A tryptophan, the only one in the target, is the most distinctive residue of this site: a broad aromatic face that greasy side chains can cover. Around it lie a strand surface of small and aliphatic residues, and loops and edges that carry charge. The target is a (2Fe-2S) ferredoxin domain-containing protein from Bdellovibrio, perhaps one domain of it. The binder is an 86-residue minibinder. No binding has been measured here: structures and outcomes alike are computed.

Target sequence: MKHEENPWSKGIVLICTKCHKSISPKLLEEEGNSADNLKMFLKKSFKESGDGSKIRVVTTSCLDVCIDDTQAVTFASTEGETETFAIHPEKDREKLLKHLYQKIK

Starting binder sequence: SSLIEQLLERARNYSGDDTEEIADLLRAIGRLAEPKQREAAQSIGVRFLLKYAKQSKELRNVAMLVIAKQEPDGDVPASFFSADNQ

Structure prediction before any mutation:
């Protein structure tokens, strides 16, 4: 059996909603949950670049890794590769976006 | 207990490596999960995706669909709802 067609062609981004509780508030300038804010940033960027059909961005309650003062993010490709980052959800979002653009080329 | 709760419990306790069986379990969970099971279904999808992504294209595709379907805000790109819901 073959495969079912995914509606996104390159992969899915998973952003942990629990990490916000482990990030010191003084490190954050934006109001609200850091995972939701990062999701909105990435989705807006992919929509504006015309890449919305390639990559899905989802928040999830647990990736089982919360490192203090970081936001956990996992990218899982449709080719079976996975990678997990621990980043600053505001300061590192442009670097993450640049990396993801390279993954979905 | 309900069928969906039995399927979720079976998935939590699953110890095998039969990726076709896992994919079938994920399909059933994705079809039957209601809003109150959304977090549990998504957690199961993430766990199987990360553990088995390299071993089965079918499994990783189904896991990704389960995860995306369970998103509580319903934020879905237009192409996700296009004609590719096979």
């Amino acid at each position: 059996m073959k495969h079912e067609e995914n509606p996104w062609s390159k992969g899915i981004v998973l952003i942990c909603t629990k990490c916000h509780k482990s990030i010191s508030p003084k490190l954050l300038e934006e109001e609200g949950n850091s995972a939701d804010n990062l999701k909105m940033f990435l989705k807006k960027s992919f929509k504006e670049s015309g890449d919305g059909s390639k990559i899905r961005v989802v928040t999830t309650s647990c990736l089982d890794v919360c490192i203090d003062d970081t936001q956990a993010v996992t990218f899982a490709s449709t080719e079976g590769e996975t990678e997990t980052f621990a980043i600053h959800p505001e300061k590192d979002r442009e670097k993450l976006l640049k990396h993801l653009y390279q993954k979905i080329k | 207990s309900s069928l969906i709760e039995q399927l979720l419990e079976r998935a939590r306790n699953y110890s095998g490596d039969d990726t076709e069986e896992i994919a079938d379990l994920l399909r059933a969970i994705g079809r039957l999960a209601e809003p109150k099971q959304r977090e549990a279904a998504q957690s199961i999808g993430v766990r199987f995706l990360l553990k088995y992504a390299k071993q089965s294209k079918e499994l990783r595709n189904v896991a990704m669909l389960v995860i995306a379907k369970q998103e509580p805000d319903g934020d879905v790109p237009a192409s996700f709802f296009s004609a590719d819901n096979q």

In the starting model, the binder's Met64, Leu65 and Ala68 cover the target's Trp8. Binder Leu49, Leu50 and Ala53 lie along target Ala76, Thr82 and Gly80, while binder Glu71 faces target Lys39 and Arg56. Each trial edits the current lead, which at first is this starting design.

Trial 1 combines E39D and E71K. Glu39, on helix 3, hydrogen-bonds to target Ser61; Glu71, in a loop, forms salt bridges with target Lys39 and Arg56 and rests on Val58. The pair is predicted to bind worse, so the current lead stays. Neither Asp39 nor Lys71 keeps a steady contact with the target. A likely reason is charge: Lys71 brings a positive group towards two positive target residues.

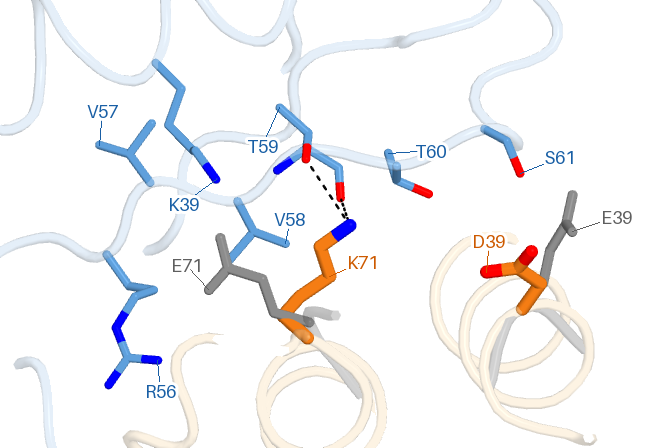
E71K and E39D near target Lys39, Arg56 and Ser61, with old side chains gray, new ones orange and target residues blue. Only one of the repeated predictions is pictured each time, with dashes for its possible hydrogen bonds; the text counts only contacts that most of the models share.

Trial 2 makes two edits on helix 4, K57D and A68M. Lys57 lies against target His3, and Ala68 against Trp8. Predicted binding is about the same, and the lead is unchanged. Asp57 has no steady contact, while Met68 spreads over Trp8, Ile12, Arg56 and Val58. Binder Asn61 and Phe80 lose their packing on Asn6 and Pro7, which may offset what the larger side chain adds.

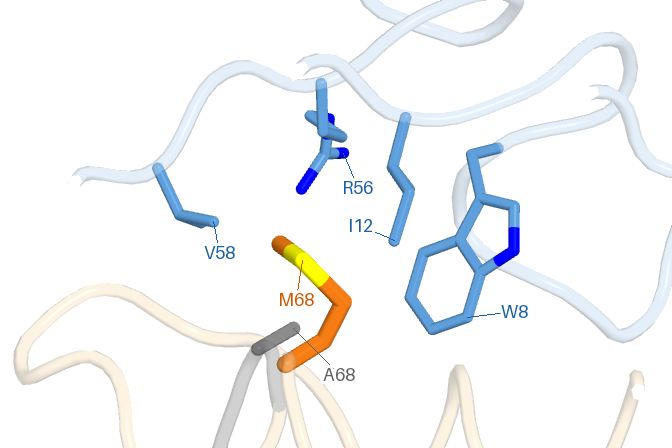
A68M beside target Trp8, Ile12, Arg56 and Val58.

Trial 3 returns to position 68 with A68I and adds E71D. In the current lead, Ala68 touches Trp8, and Glu71 pairs with Lys39 and Arg56 over Val58. Again the prediction is about the same, and nothing is carried forward. Ile68 reaches Trp8, Ile12 and Arg56, and Asp71 keeps all of the contacts Glu71 had. The shorter acid probably serves because it still carries the negative charge.

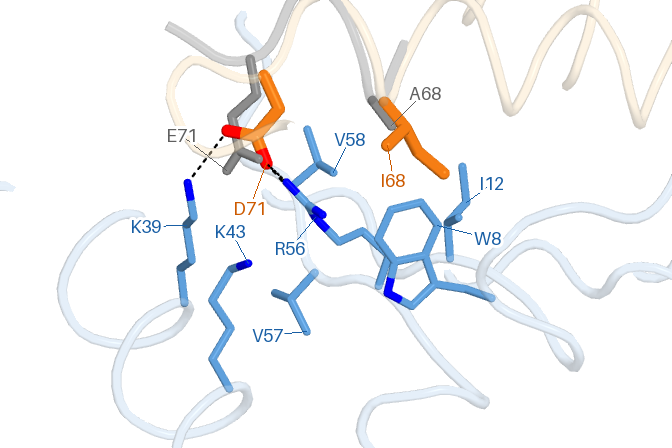
E71D and A68I near target Lys39, Arg56, Trp8 and Ile12.

Trial 4 tests L49R on helix 3 and R60F on helix 4. Leu49 sits against target Ala76; Arg60 hydrogen-bonds to the backbone of Thr78 and lies over Thr78, Glu79 and Gly80. This pair is predicted to bind far worse, and the lead stands. The model settles on no reliable binding arrangement, so there are no new contacts to interpret. One plausible problem is a charged Arg49 where an aliphatic side chain had met Ala76.

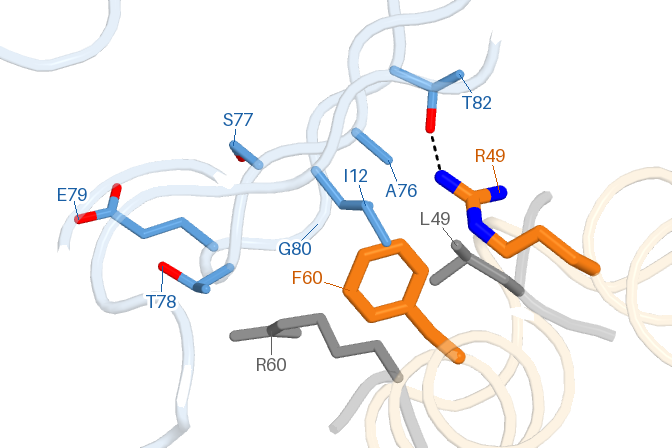
R60F and L49R near target Ala76, Thr78, Glu79 and Gly80.

Trial 5 edits the loop after helix 4: V76I and F80Y. Val76 only comes near target Arg56, while Phe80 packs against Pro7. Together the edits are predicted to bind better, and both enter the current lead. Ile76 now rests on Trp8, and Tyr80 stays on Pro7; Asn61 gives up its hydrogen bond to Asn6. The larger aliphatic group at 76 probably helps by covering more of the tryptophan, though the two edits are not separated.

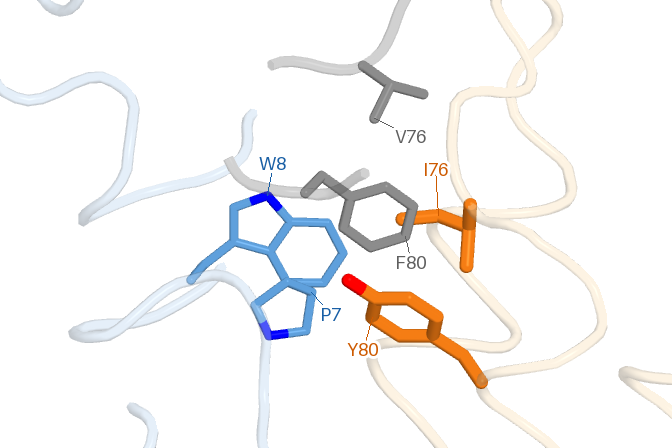
F80Y and V76I near target Pro7 and Trp8, with the old binder laid onto the new pose.

Trial 6 joins V46E, E58H and R60Y. Val46 touches target Leu14 and Cys62, Glu58 touches nothing steadily, and Arg60 still holds the Thr78 to Gly80 stretch. The outcome is a far worse predicted binder, and the lead is kept. Glu46 hydrogen-bonds to Thr60 and the backbone of Leu63, and Tyr60 gains contacts from Ala76 to Thr82, yet Arg27 loses its salt bridge with Glu4 and Glu39 its hydrogen bond to Ser61. His58 still touches nothing steadily. New contacts alone clearly do not guarantee a gain; an acid replacing the greasy contact with Leu14 may be part of the cost.

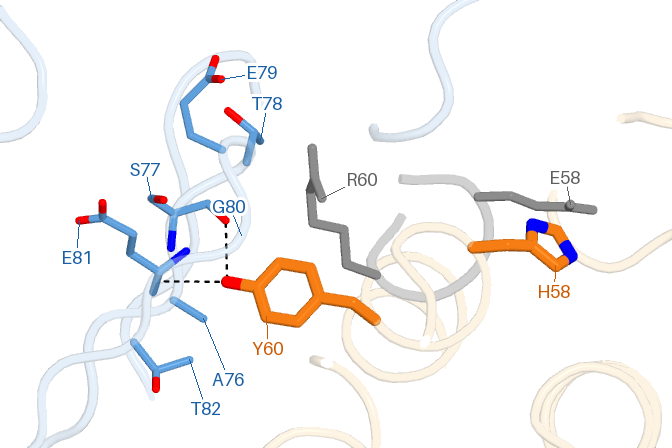
R60Y and E58H near target Ala76, Ser77, Gly80 and Thr82.

Trial 7 brings S43W, V62K and M64Y. Ser43 lies against target Cys62, Val62 sits near Glu4, and Met64 fills the space over Ile12, Ala76 and Thr78. The triple edit is predicted to bind far worse and is dropped. Once more, the modelled arrangement is too uncertain to read contacts from. Bulk is a possible cause, since two edits bring in large aromatic rings, but the trial cannot say which edit matters most.

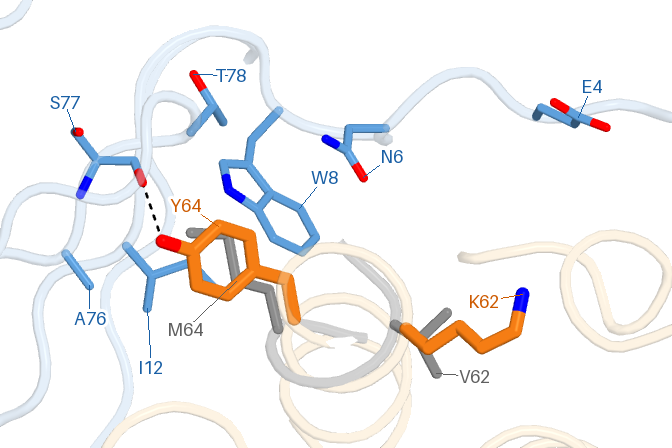
M64Y and V62K near target Glu4, Trp8, Ile12 and Ala76.

Trial 8 stays on helix 3 with L50Y and A53V. Leu50 packs against target Thr82, and Ala53 against Gly80. Predicted binding gets worse, and the lead does not change. Tyr50 reaches Leu63 and Thr74, with a hydrogen bond to Thr74, and Val53 covers both Gly80 and Thr82. Meanwhile Leu49 comes off Ala76, and Asn61 loses its hydrogen bond to the backbone of Glu4. The added size may be pushing neighbors out of place.

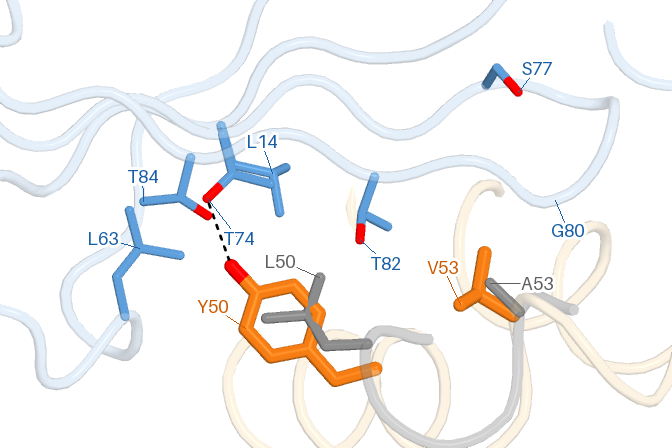
L50Y and A53V near target Leu63, Thr74, Gly80 and Thr82.

Trial 9 shortens two polar side chains, Q42S and R60A. Gln42 hydrogen-bonds to target Thr60 and to the backbone of Thr59; Arg60 has its contacts with Thr78, Glu79 and Gly80. The pair is predicted to bind better and becomes part of the current lead. Ser42 keeps the hydrogen bond to Thr60, and Ala60 merely nears Gly80. Elsewhere, Leu49 now reaches Thr82 and Lys57 reaches Glu79. Smaller side chains may leave room for these neighbors, although the share of each edit is unknown.

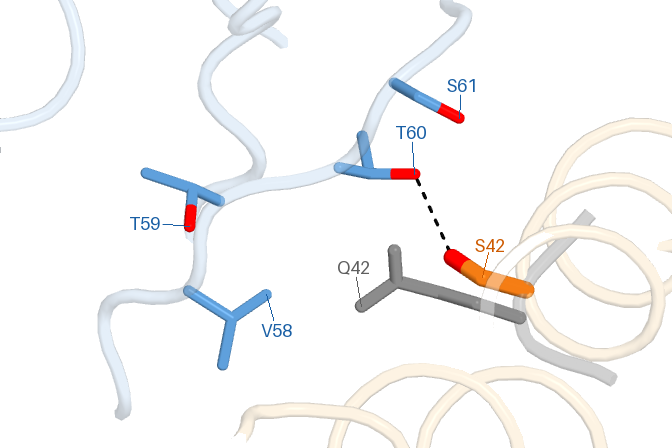
Q42S near target Thr59, Thr60 and Ser61.

Trial 10 applies E39D, K57E and A60P. In the current lead, Glu39 has a salt bridge with target Lys18 and a hydrogen bond to Ser61, Lys57 has a salt bridge with Glu79, and Ala60 lies near Gly80. The result is predicted to bind far worse, so the lead holds. Asp39 only approaches Ser61, while Glu57 and Pro60 have no steady contact. Leu49 loses Thr82 and Ala53 loses Gly80. The loss of two charge pairings is a likely contributor.

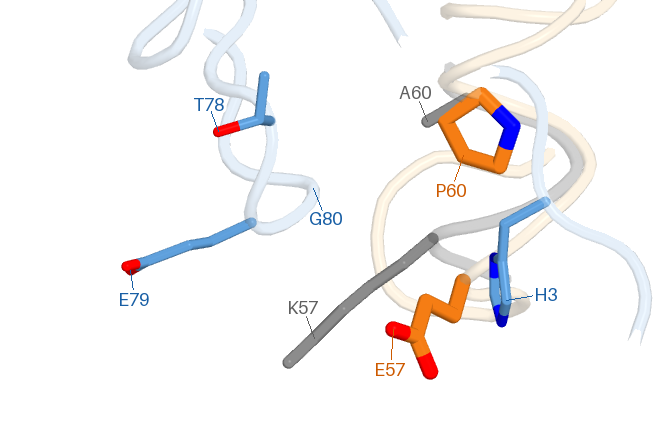
K57E and A60P near target His3, Thr78, Glu79 and Gly80.

Trial 11 pairs Y80H with N85E. Tyr80 packs against target Glu5, Asn6 and Pro7, and Asn85 hovers near Lys2 and Glu4. Little changes: predicted binding is about the same, and the lead remains. His80 moves to Glu4 and hydrogen-bonds to the backbone of Glu5, Glu85 stays near Lys2, and Arg27 now packs against Lys2 and Glu4. One set of loop contacts seems to be traded for another of similar worth.

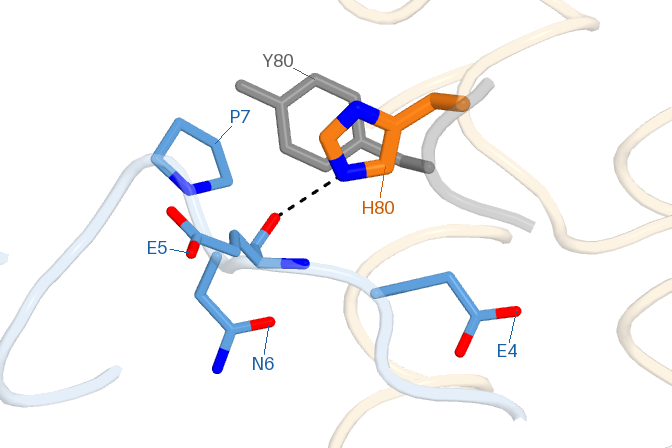
Y80H near target Glu4, Glu5, Asn6 and Pro7.

Trial 12 tries M64L and N85F. Met64 lies over target Trp8, Ile12, Ala76 and Ser77; Asn85 is close to Lys2 and Glu4. Prediction puts this version far worse, and the lead is retained. Leu64 keeps Trp8, Ile12 and Ala76 but not Ser77, and Phe85 touches nothing steadily. Leu49 and Ala53 also lose their contacts with Ala76, Thr82 and Gly80. Leucine's shorter side chain may fill this space less well, though so large a drop is not fully explained.

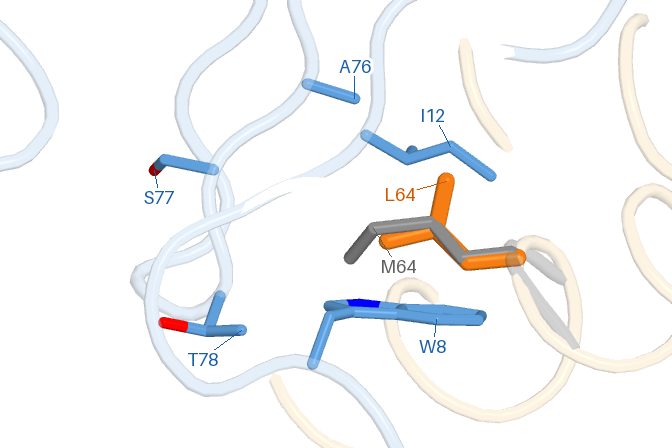
M64L near target Trp8, Ile12, Ala76 and Ser77.

Trial 13 makes K57R, E71Q and N85D. Lys57 pairs with target Glu79; Glu71 pairs with Lys39, lies on Val58 and hydrogen-bonds to Thr59; Asn85 is near Lys2 and Glu4. The combination is predicted to bind far worse and goes no further. Arg57 keeps the salt bridge but not the packing, Gln71 hydrogen-bonds to Lys39 and Thr59, and Asp85 nears Met1 and Lys2. Neutral glutamine cannot replace the charge pairing with Lys39, which may be one cause among several.

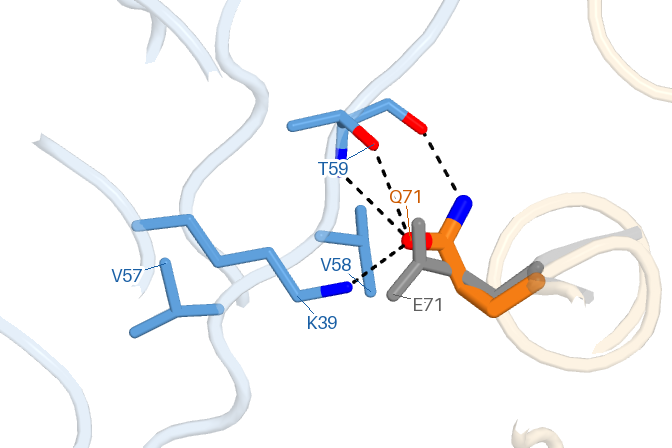
E71Q near target Lys39, Val58 and Thr59.

Trial 14 reverses two charges, K57E and E71R. The lead's Lys57 faces target Glu79, and its Glu71 faces Lys39. Far worse binding is predicted, and the lead stays. Glu57 still lies against Glu79 and Arg71 against Val58, but both salt bridges are gone. Like charges now sit near each other at both ends, the probable reason for the fall.

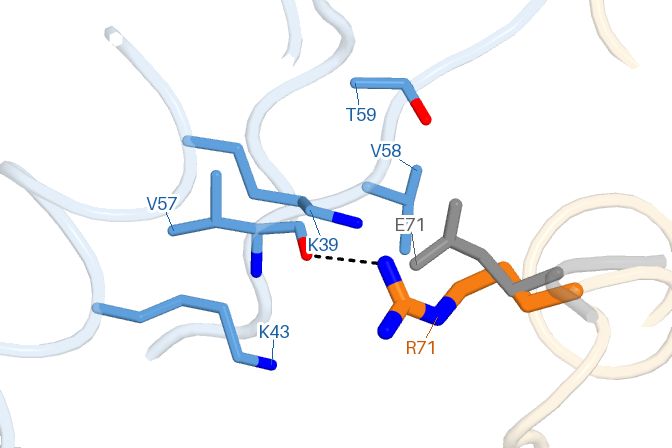
E71R near target Lys39, Lys43, Val58 and Thr59.

Trial 15 has L59V, P72K and Y80I. Leu59 and Pro72 have no steady target contact, and Tyr80 packs against Glu5, Asn6 and Pro7. This set is predicted to bind better, and all three edits join the current lead. Val59 and Lys72 remain without contacts, and Ile80 only skims Glu4, Glu5 and Pro7. Arg27 packs against Lys2 and Glu4, and Ser82 against Lys2, while Asn61 leaves Asn6. The contacts do not clearly explain the gain.

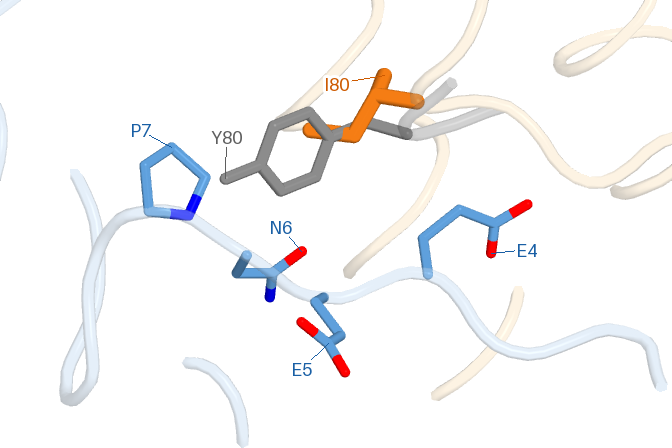
Y80I near target Glu4, Glu5, Asn6 and Pro7.

Trial 16 combines S42Q with I67A. Ser42 hydrogen-bonds to target Thr60, and Ile67 packs against Leu14. The prediction is worse, leaving the lead in place. Gln42 only nears Thr60 and Cys62, and Ala67 only nears Val58; Leu49 and Asn61 lose contacts with Thr82 and Thr78. Alanine is probably too small to replace isoleucine's cover of Leu14.

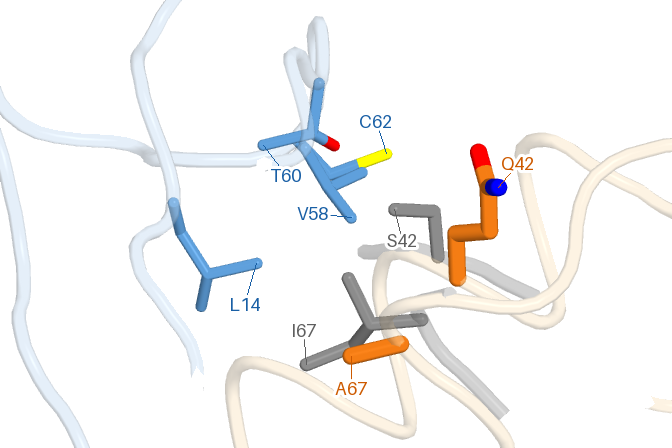
S42Q and I67A near target Leu14, Val58, Thr60 and Cys62.

Trial 17 tests K57M and F81Y. Lys57 packs against and pairs with target Glu79, and Phe81 comes near Glu4. The edited design is predicted to bind far worse, and the lead is unchanged. Met57 still lies against Glu79, Tyr81 has no steady contact, and the whole binder shifts, costing Arg27 its packing on Lys2 and Glu4. Uncharged methionine cannot form the salt bridge, a likely part of the loss.

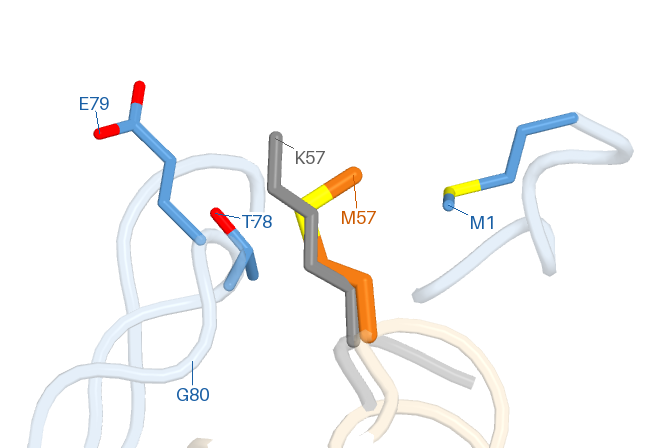
K57M near target Met1, Thr78, Glu79 and Gly80.

The best design overall is the lead from trial 15, carrying Q42S, L59V, R60A, P72K, V76I and, at position 80, isoleucine in place of the original phenylalanine. It is predicted to bind far better than the start.

Final binder sequence: SSLIEQLLERARNYSGDDTEEIADLLRAIGRLAEPKQREAASSIGVRFLLKYAKQSKEVANVAMLVIAKQEKDGDIPASIFSADNQ

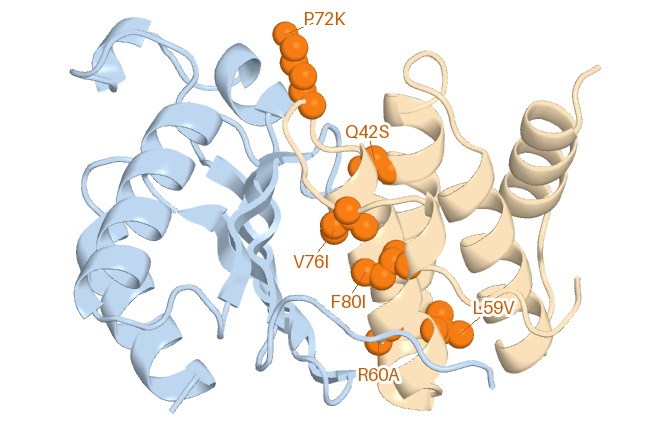
The whole final complex, with target pale blue, binder pale orange and the side chains that differ from the start as orange spheres.

What does this target want from a binder? The predictions favor a greasy center with matched charges around it. Over Trp8 and the nearby strands, they favor methionine at 64, isoleucine at 67 and 76, and leucine at 49 and 50. Tyrosine and leucine at 64 both appear in far worse designs, always beside other edits. Position 68 accepts alanine, methionine or isoleucine with little predicted change.

At the edges, an acid at 71 suits target Lys39: aspartate does about as well as glutamate, while lysine, glutamine and arginine all come with losses. Glutamate at 39 looks preferable to aspartate, which appears only in poorer designs. Lysine at 57 matters most once it pairs with Glu79; from then on, every design that replaces it falls far behind, even with arginine, though never as a lone edit.

Small residues are favored where helices 3 and 4 run close to the target: serine at 42, alanine at 53 and 60. Position 80 is forgiving. Best avoided are charge at 46 or 49, large rings at 50, 60 or 64, and proline at 60, with the caution that most of these were tested in company.